# Mutating a nanobody against molybdopterin synthase

The starting design is a 122-residue nanobody (VHH) modelled against the catalytic subunit of a bacterial molybdopterin synthase. It sits across a strand of the target and the helices beside it, with all three CDR loops making contact.

Target sequence: MVKVFDISEIIDSFKNDQDSHKMGMIVSHLGVVRGSSRSSGASVTAVEVAYDHAIVRKIISEIEKLDGISKVFVDFNEGLLRTGEDILMVVVGGDIRENVFPALESAVNRIKSEAVRKKEIFGD

Starting nanobody: EVQLVESGGGLVQPGGSLTLSCAASGFSVRIFLMAWYRQAPGKKRELVAGILGDGSTDYADSVKGRFTISRDNAKNSVYLQMNSLRAEDTAVYYCAADNLRQYFDYDNLNYWGQGTLVTVSS

Predicted structure:
């Protein structure tokens, strides 16, 4: 069953973390299935997505160790996902934007390049 | 407020079985690292088992094959099934959790229960 991510719940958890006093910024990324392919522009109706969970956990642990980063949270959907459904949520909390924005981008890019496999399904 | 409440401790004979429960409130067990620890008299508190939100489990060598950690997301609870109990399993058992932790790292767990006593004795 495809999860609908509750980013507000996760942000509240970051604010209630024992290290919340170290966080000056909490930033979130929400990936959703688009109606068009990034590579071709063709109409997309669904994607089939799978993740290597061990690689995702490794990335989380590594990003959490970067200077100025306190917490990283990742959730994702697998299987057949239709246009408009959520794929990937990443939330990063840390001290200042100069540390947090690059950490979020790195987390997202690494998950997508190292941990995910997907296949787009076109509608004609 | 986050709270963890253990139950199910008691007196059991060697070779017996016991199920410990940890009821959580103030957070969802599905997205946290949950762990069981134990502390015998005069000993350091030691990890027994852990479970991640994705269902991955981790066990201390001394309990592998005898103990099983599990969770029930609908009841917001975590369990420790203890089988083939031995005298050295006698301890106060603690439920512990870390907020938003998605990999096994047991340093500085944020939340702890009050403990439940398990006594394994003839």
């Amino acid at each position: 069953m495809v999860k609908v991510f509750d980013i507000s719940e996760i942000i509240d958890s970051f604010k209630n973390d024992q290290d919340s006093h170290k966080m000056g910024m909490i930033v979130s990324h929400l990936g959703v299935v688009r109606g068009s392919s990034r590579s071709s522009g063709a109409s997309v109706t669904a994607v089939e997505v799978a993740y290597d969970h061990a690689i995702v956990r490794k990335i989380i642990s590594e990003i959490e160790k970067l200077d100025g980063i306190s917490k990283v949270f990742v959730d994702f959907n697998e299987g057949l996902l239709r246009t408009g459904e959520d794929i990937l949520m990443v939330v990063v909390g840390g001290d200042i934007r100069e540390n947090v924005f690059p950490a979020l981008e790195s987390a997202v890019n690494r998950i997508k390049s190292e941990a995910v496999r997907k296949k787009e399904i076109f509608g004609d | 407020e986050v709270q963890l409440v253990e139950s199910g401790g008691g007196l059991v004979q060697p070779g017996g079985s016991l199920t410990l429960s940890c009821a959580a409130s103030g957070f969802s067990v599905r997205i946290f690292l949950m762990a069981w620890y134990r502390q015998a008299p005069g000993k350091k508190r030691e990890l027994v088992a852990g479970i991640l939100g994705d269902g991955s489990t981790d066990y201390a060598d001394s309990v592998k094959g005898r103990f099983t950690i599990s969770r029930d997301n609908a009841k917001n609870s975590v369990y420790l099934q203890m089988n083939s109990l031995r005298a050295e399993d006698t301890a106060v058992y603690y439920c512990a959790a870390d907020n938003l932790r998605q990999y096994f790292d047991y340093d500085n767990l944020n939340y702890w229960g009050q403990g439940t006593l398990v006594t394994v004795s003839s």

Residues are numbered sequentially along each chain, not by an antibody scheme. In the binder's CDR1, R30 forms salt bridges with target E9 and D75, and I31 rests against target F73. In CDR2, D54 and S56 both engage target R57. CDR3 residues N99 to Y103 reach from target S13, F14 and D17, over the strand at K71 to V74, to the helix bearing I60 and E64. Binder N110 meets target Q18.

Every structure described here, and every gain or loss of binding, is computed rather than measured.

## 1. N99R

Is the N99R mutant predicted to be a better binder than the starting design?

Prediction: No, it is predicted to be worse. In CDR3, N99 hydrogen-bonds to target D17 and the backbone of target S13, while its own backbone bonds to target K71. The mutant cannot be placed reliably. Arginine might seem a good partner for an aspartate, but it is probably too long for this close polar network.

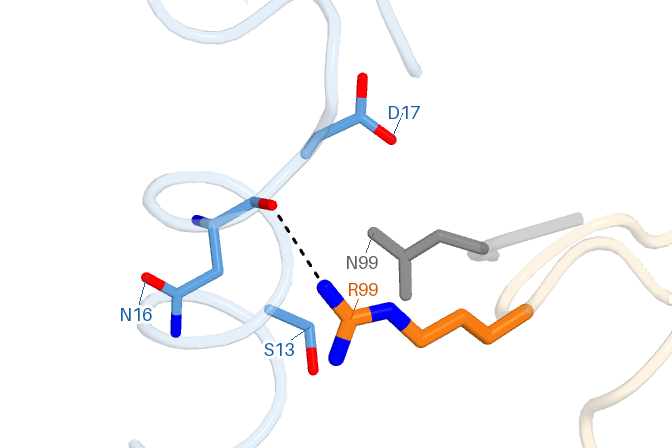
N99R is shown near target S13, N16 and D17, with the old side chain gray, the new one orange and target residues blue. Dashes in these pictures mark polar contacts in a single prediction; the text goes by what most predictions agree on, which may be fewer bonds.

## 2. R101D

Is the R101D mutant expected to keep, gain or lose binding?

Prediction: It is likely to lose a great deal. R101 in CDR3 lies near target K71, another positive charge, yet making it negative leaves the model without a dependable binding mode. That one neighbour does not explain the result, which may reflect the acidic target residues in the wider surroundings.

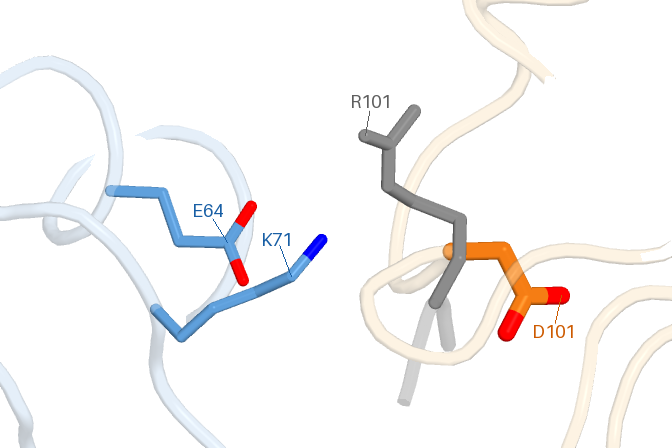
The R101D mutant is laid onto the earlier design's pose, beside target E64 and K71.

## 3. I31V

Hypothetically, would I31V make this nanobody worse or better at binding?

Prediction: Better, and the mutant becomes the best design so far. This CDR1 position lies against target F73 both before and after, while binder S56 loses its hydrogen bond to target R57. Valine keeps a branched, nonpolar shape with one carbon fewer and may fit the aromatic ring more comfortably, though the contacts show no clear cause.

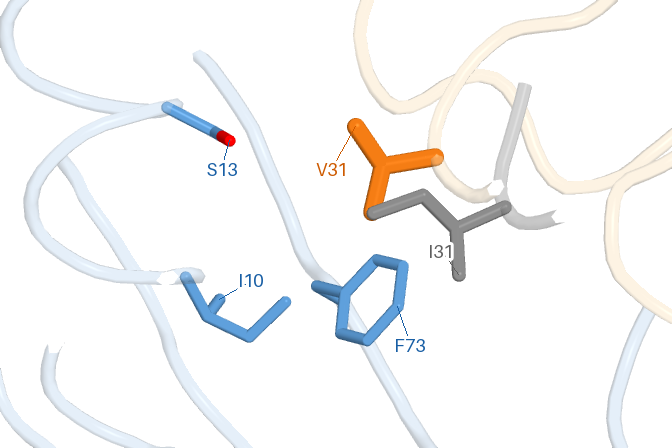
I31V is shown with target I10, S13 and F73.

## 4. Q102M

Relative to the best design so far, would Q102M be expected to raise or lower binding?

Prediction: Lower it, most likely by a lot. Q102 in CDR3 nestles against target I60, F73 and V74 and hydrogen-bonds to the V74 backbone. With methionine, no trustworthy pose emerges. Methionine has similar reach but no amide, suggesting that the site needs a polar tip as well as a good fit.

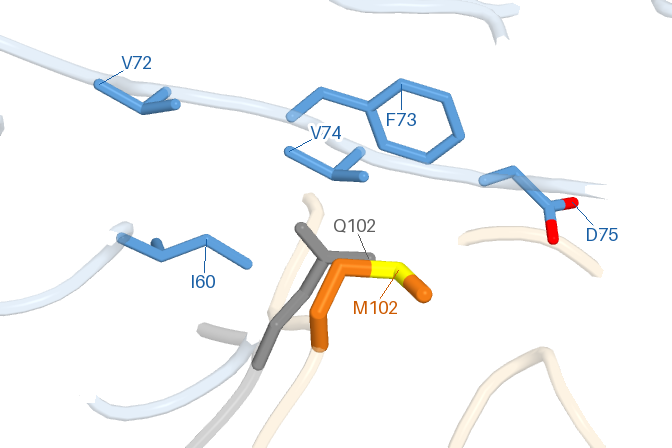
Q102M is shown with target I60 and V72 to D75.

## 5. R30I

Is R30I likely to strengthen binding?

Prediction: No, it probably weakens it greatly. In the best design so far, R30 of CDR1 forms a salt bridge with target E9. The mutant's placement is uncertain, but isoleucine cannot pair with a charge, and its branched hydrocarbon may be a poor match for this acidic patch.

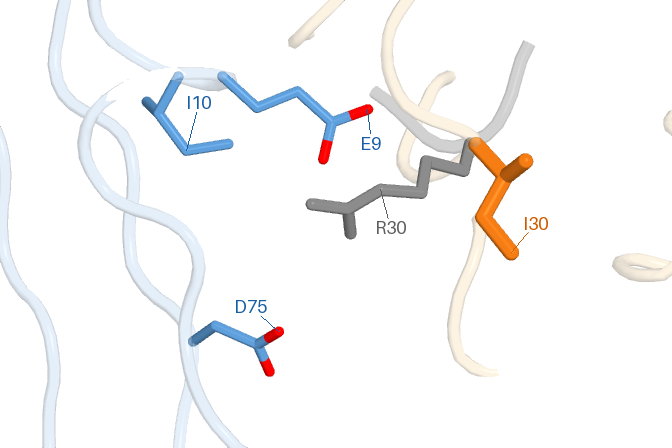
R30I is shown with target E9, I10 and D75.

## 6. L100D

Is predicted binding preserved in the L100D mutant?

Prediction: No, it is sharply reduced. L100 in CDR3 tucks among target S13, F14, K71 and F73, and the aspartate mutant finds no convincing pose. Burying a carboxylate beside two aromatic rings is probably too costly, even with a lysine nearby.

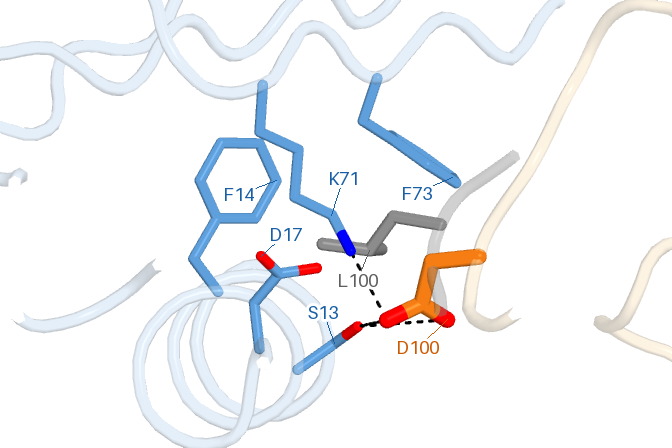
L100D is shown among target S13, F14, D17, K71 and F73.

## 7. L100V

Is the L100V mutant predicted to be the better binder here?

Prediction: No, it is predicted to be far worse. Valine keeps this CDR3 position nonpolar, but again the complex cannot be modelled with confidence. Hydrophobicity alone seems insufficient: the shorter side chain probably cannot reach target F14 and F73 as leucine does.

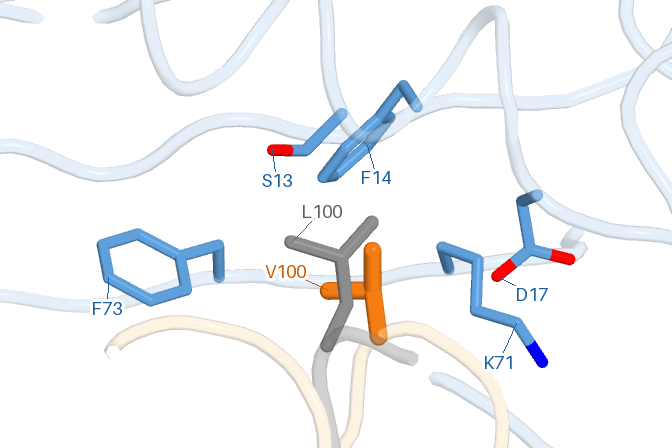
L100V is shown among target S13, F14, D17, K71 and F73.

## 8. N110R

Should we expect the N110R mutant to keep, gain or lose binding?

Prediction: It is likely to lose binding. N110, late in CDR3, both touches and hydrogen-bonds to target Q18, whereas arginine only touches it. Binder R101 also loses a salt bridge it makes to target E64 in the best design so far, although binder S56 regains its bond to target R57. The small amide appears to suit Q18 better, and the larger residue may shift the loop.

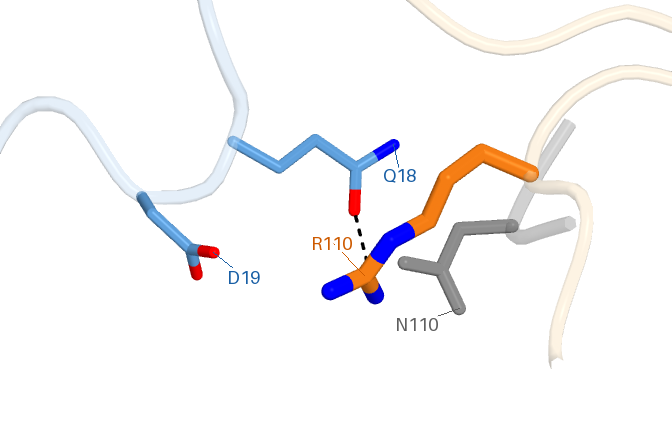
N110R is shown beside target Q18 and D19.

## 9. D105N

Would D105N make the modelled binding worse or better?

Prediction: Worse. Neither residue at this CDR3 position holds a steady contact with the target, so the effect is presumably indirect. The salt bridges from binder R30 to target E9 and from binder R101 to target E64 disappear, and R30 ends up near the positive target K3. Binder S56 recovers its bond to target R57. The aspartate's charge may help hold the loops in position.

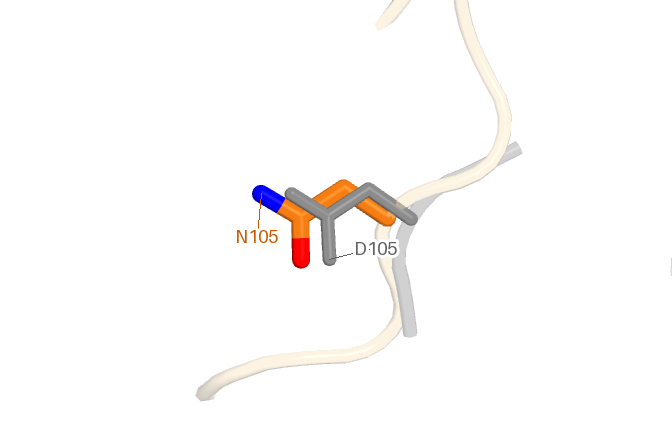
D105N is shown with no target residue close enough to draw.

## 10. G53P

Compared with the best design so far, should G53P raise or lower binding?

Prediction: Raise it, most likely, so G53P is carried forward with I31V. This CDR2 position has no lasting target contact before or after, but nearby binder S56 regains its hydrogen bond to target R57. Glycine is flexible and proline restricts the backbone, so the mutation may steady the loop in a useful shape.

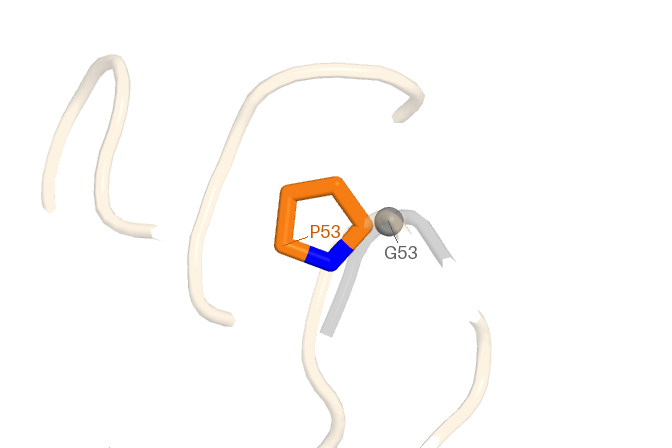
G53P is shown with no target residue near enough to appear.

## 11. D98N

Is D98N likely to strengthen binding?

Prediction: No, it probably weakens it. In the best design so far, D98 near the start of CDR3 hydrogen-bonds to target Q18. Asparagine only grazes target Q18 and K71. The two side chains are nearly the same size, which hints that the carboxylate matters, perhaps for loop shape or for offsetting nearby positive charge.

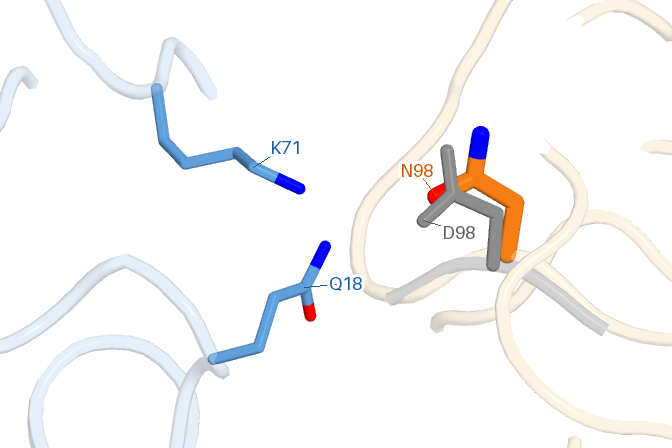
D98N is shown with target Q18 and K71.

## 12. S56L

Is binding expected to be preserved in the S56L mutant?

Prediction: Preserved and improved, so S56L joins I31V and G53P in the best design so far. Serine at this CDR2 position hydrogen-bonds to target R57, and leucine lies against that residue instead. Arginine has a nonpolar stem below its charged tip, and covering it may be worth more than a hydrogen bond that competes with water.

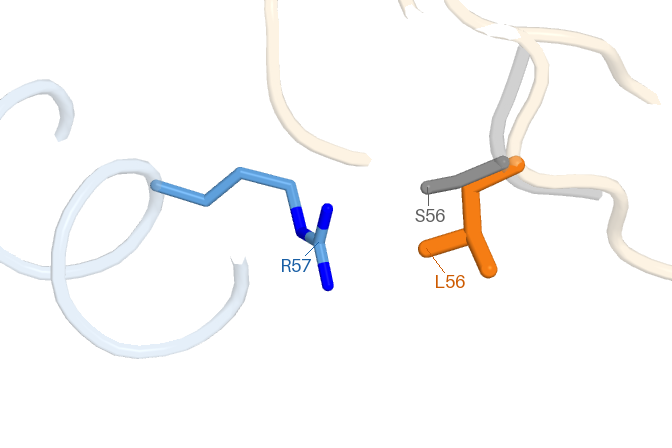
S56L is shown beside target R57.

## 13. L100F

Is the L100F mutant predicted to bind better than the best design so far?

Prediction: No, it is predicted to be much worse. Phenylalanine keeps leucine's contacts with target S13 and F73 and reaches I10, but gives up F14 and K71. Its CDR3 neighbour N99 also loses the hydrogen bond to the target S13 backbone. The larger, flat ring probably cannot sit where leucine does.

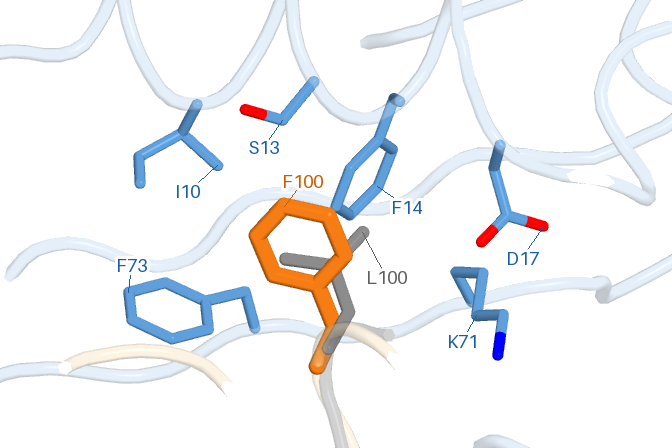
L100F is shown among target I10, S13, F14, D17, K71 and F73.

## 14. Q102N

Is the Q102N mutant likely to keep, gain or lose binding?

Prediction: It is likely to lose heavily. In CDR3, asparagine still touches target I60 and F73 and bonds to the V74 backbone, but no longer packs against V74. New contacts from binder D54 to target H53 and binder L100 to target I10 do not compensate. Together with Q102M, this suggests that the site needs both the length and the amide of glutamine.

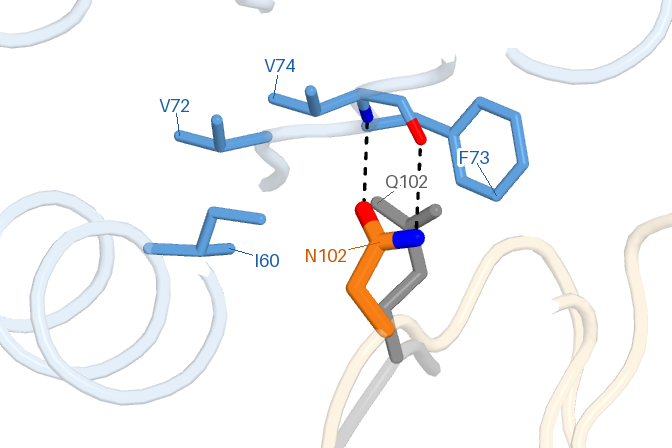
Q102N is shown with target I60, V72, F73 and V74.

## 15. R30S

Hypothetically, would R30S make this a worse binder or a better one?

Prediction: Worse. The CDR1 salt bridge to target E9 goes, and serine makes no stable contact in its place. Both replacements at this position point to the value of the positive charge. The setback is smaller than with isoleucine, perhaps because a small polar group is easier to accommodate, although the two were made in different designs.

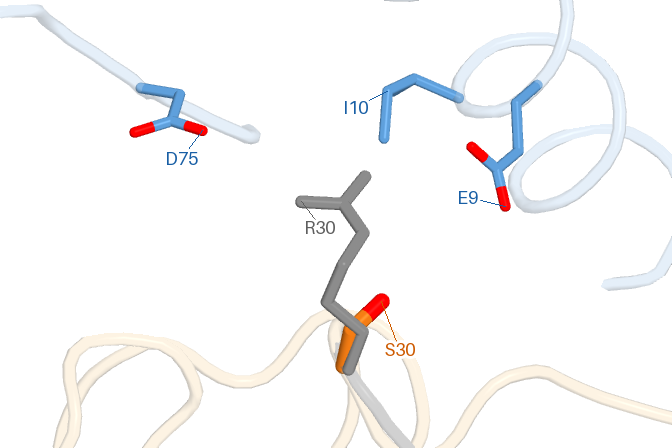
R30S is shown with target E9, I10 and D75.

## 16. D98G

Relative to the best design so far, would D98G be expected to raise or lower binding?

Prediction: Lower it, most likely. By now D98 in CDR3 only brushes target K71. Glycine makes no steady contact, and binder R101 settles against that lysine. So little direct contact is lost that it hardly explains the result; as with D98N, the carboxylate may be supporting the loop or its charge balance.

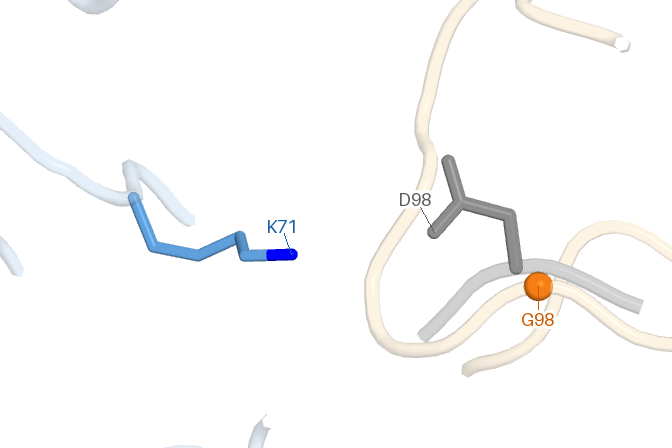
D98G is shown with target Q18 and K71.

## 17. L100S

Is L100S likely to strengthen binding?

Prediction: No, it probably weakens it severely. Serine in this CDR3 position hydrogen-bonds to target S13 and still touches F73, but leucine's contacts with target F14 and K71 are gone. Binder V31 picks up a contact with target I10. These additions apparently cannot make up for leaving a largely nonpolar site underfilled.

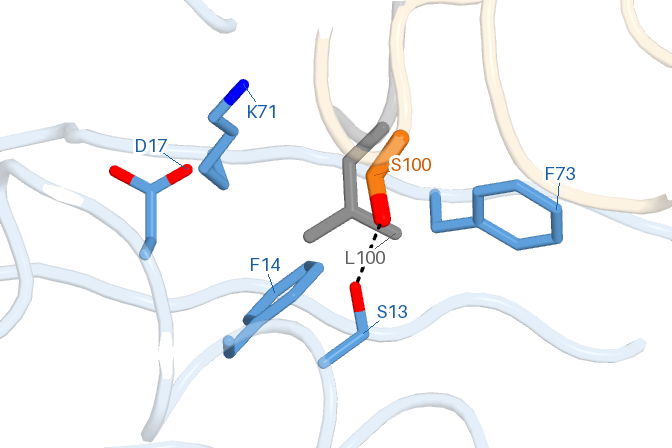
L100S is shown among target S13, F14, D17, K71 and F73.

## 18. R101E

Is computed binding preserved in the R101E mutant?

Prediction: No, it is greatly reduced. In the best design so far, R101 of CDR3 forms a salt bridge with target E64 while staying close to target K71. Glutamate yields no reliable pose. It cannot make that bridge and would probably repel E64, a repulsion that could also account for R101D.

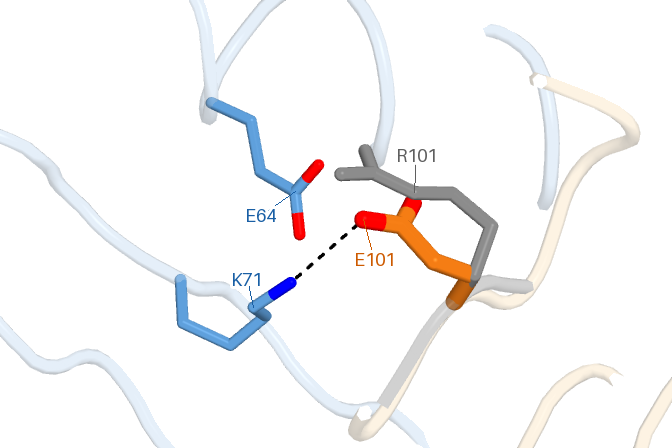
R101E is shown with target E64 and K71.

## The best design

The best design overall carries I31V, G53P and S56L. It is predicted to bind far better than the starting design, and its interface is modelled with confidence.

Final nanobody: EVQLVESGGGLVQPGGSLTLSCAASGFSVRVFLMAWYRQAPGKKRELVAGILPDGLTDYADSVKGRFTISRDNAKNSVYLQMNSLRAEDTAVYYCAADNLRQYFDYDNLNYWGQGTLVTVSS

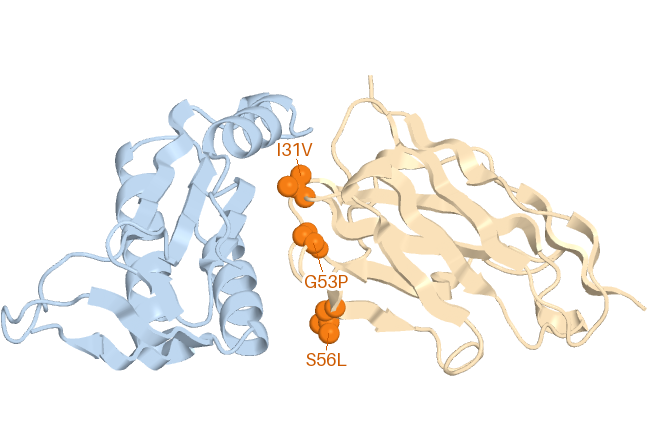
The whole final complex is shown with the target pale blue, the binder pale orange and the side chains that differ from the start as orange spheres.

## What this target wants from a binder

The predictions favor an interface carried by CDR3. Binder position 100 prefers leucine against target F14 and F73, with smaller, aromatic, polar and charged replacements all faring far worse. Position 102 prefers glutamine, which both packs along the target strand and bonds to its backbone. Beside them, the models favor asparagine at 99 for target S13 and D17, and arginine at 101 for target E64. Binder Y103 contacts target I60, S61 and E64, but is never varied.

Around this core, the predictions favor arginine at binder position 30 facing target E9, a compact valine at 31 on target F73, and asparagine at 110 by target Q18. In CDR2 they favor proline at 53 and leucine at 56, which lies against target R57 while the unvaried binder D54 pairs with its charge.

The models argue against acidic residues at binder positions 100 and 101, and against arginine in place of the small amides at 99 and 110. They also argue against replacing binder D98 or D105, which support predicted binding despite little or no direct contact with the target.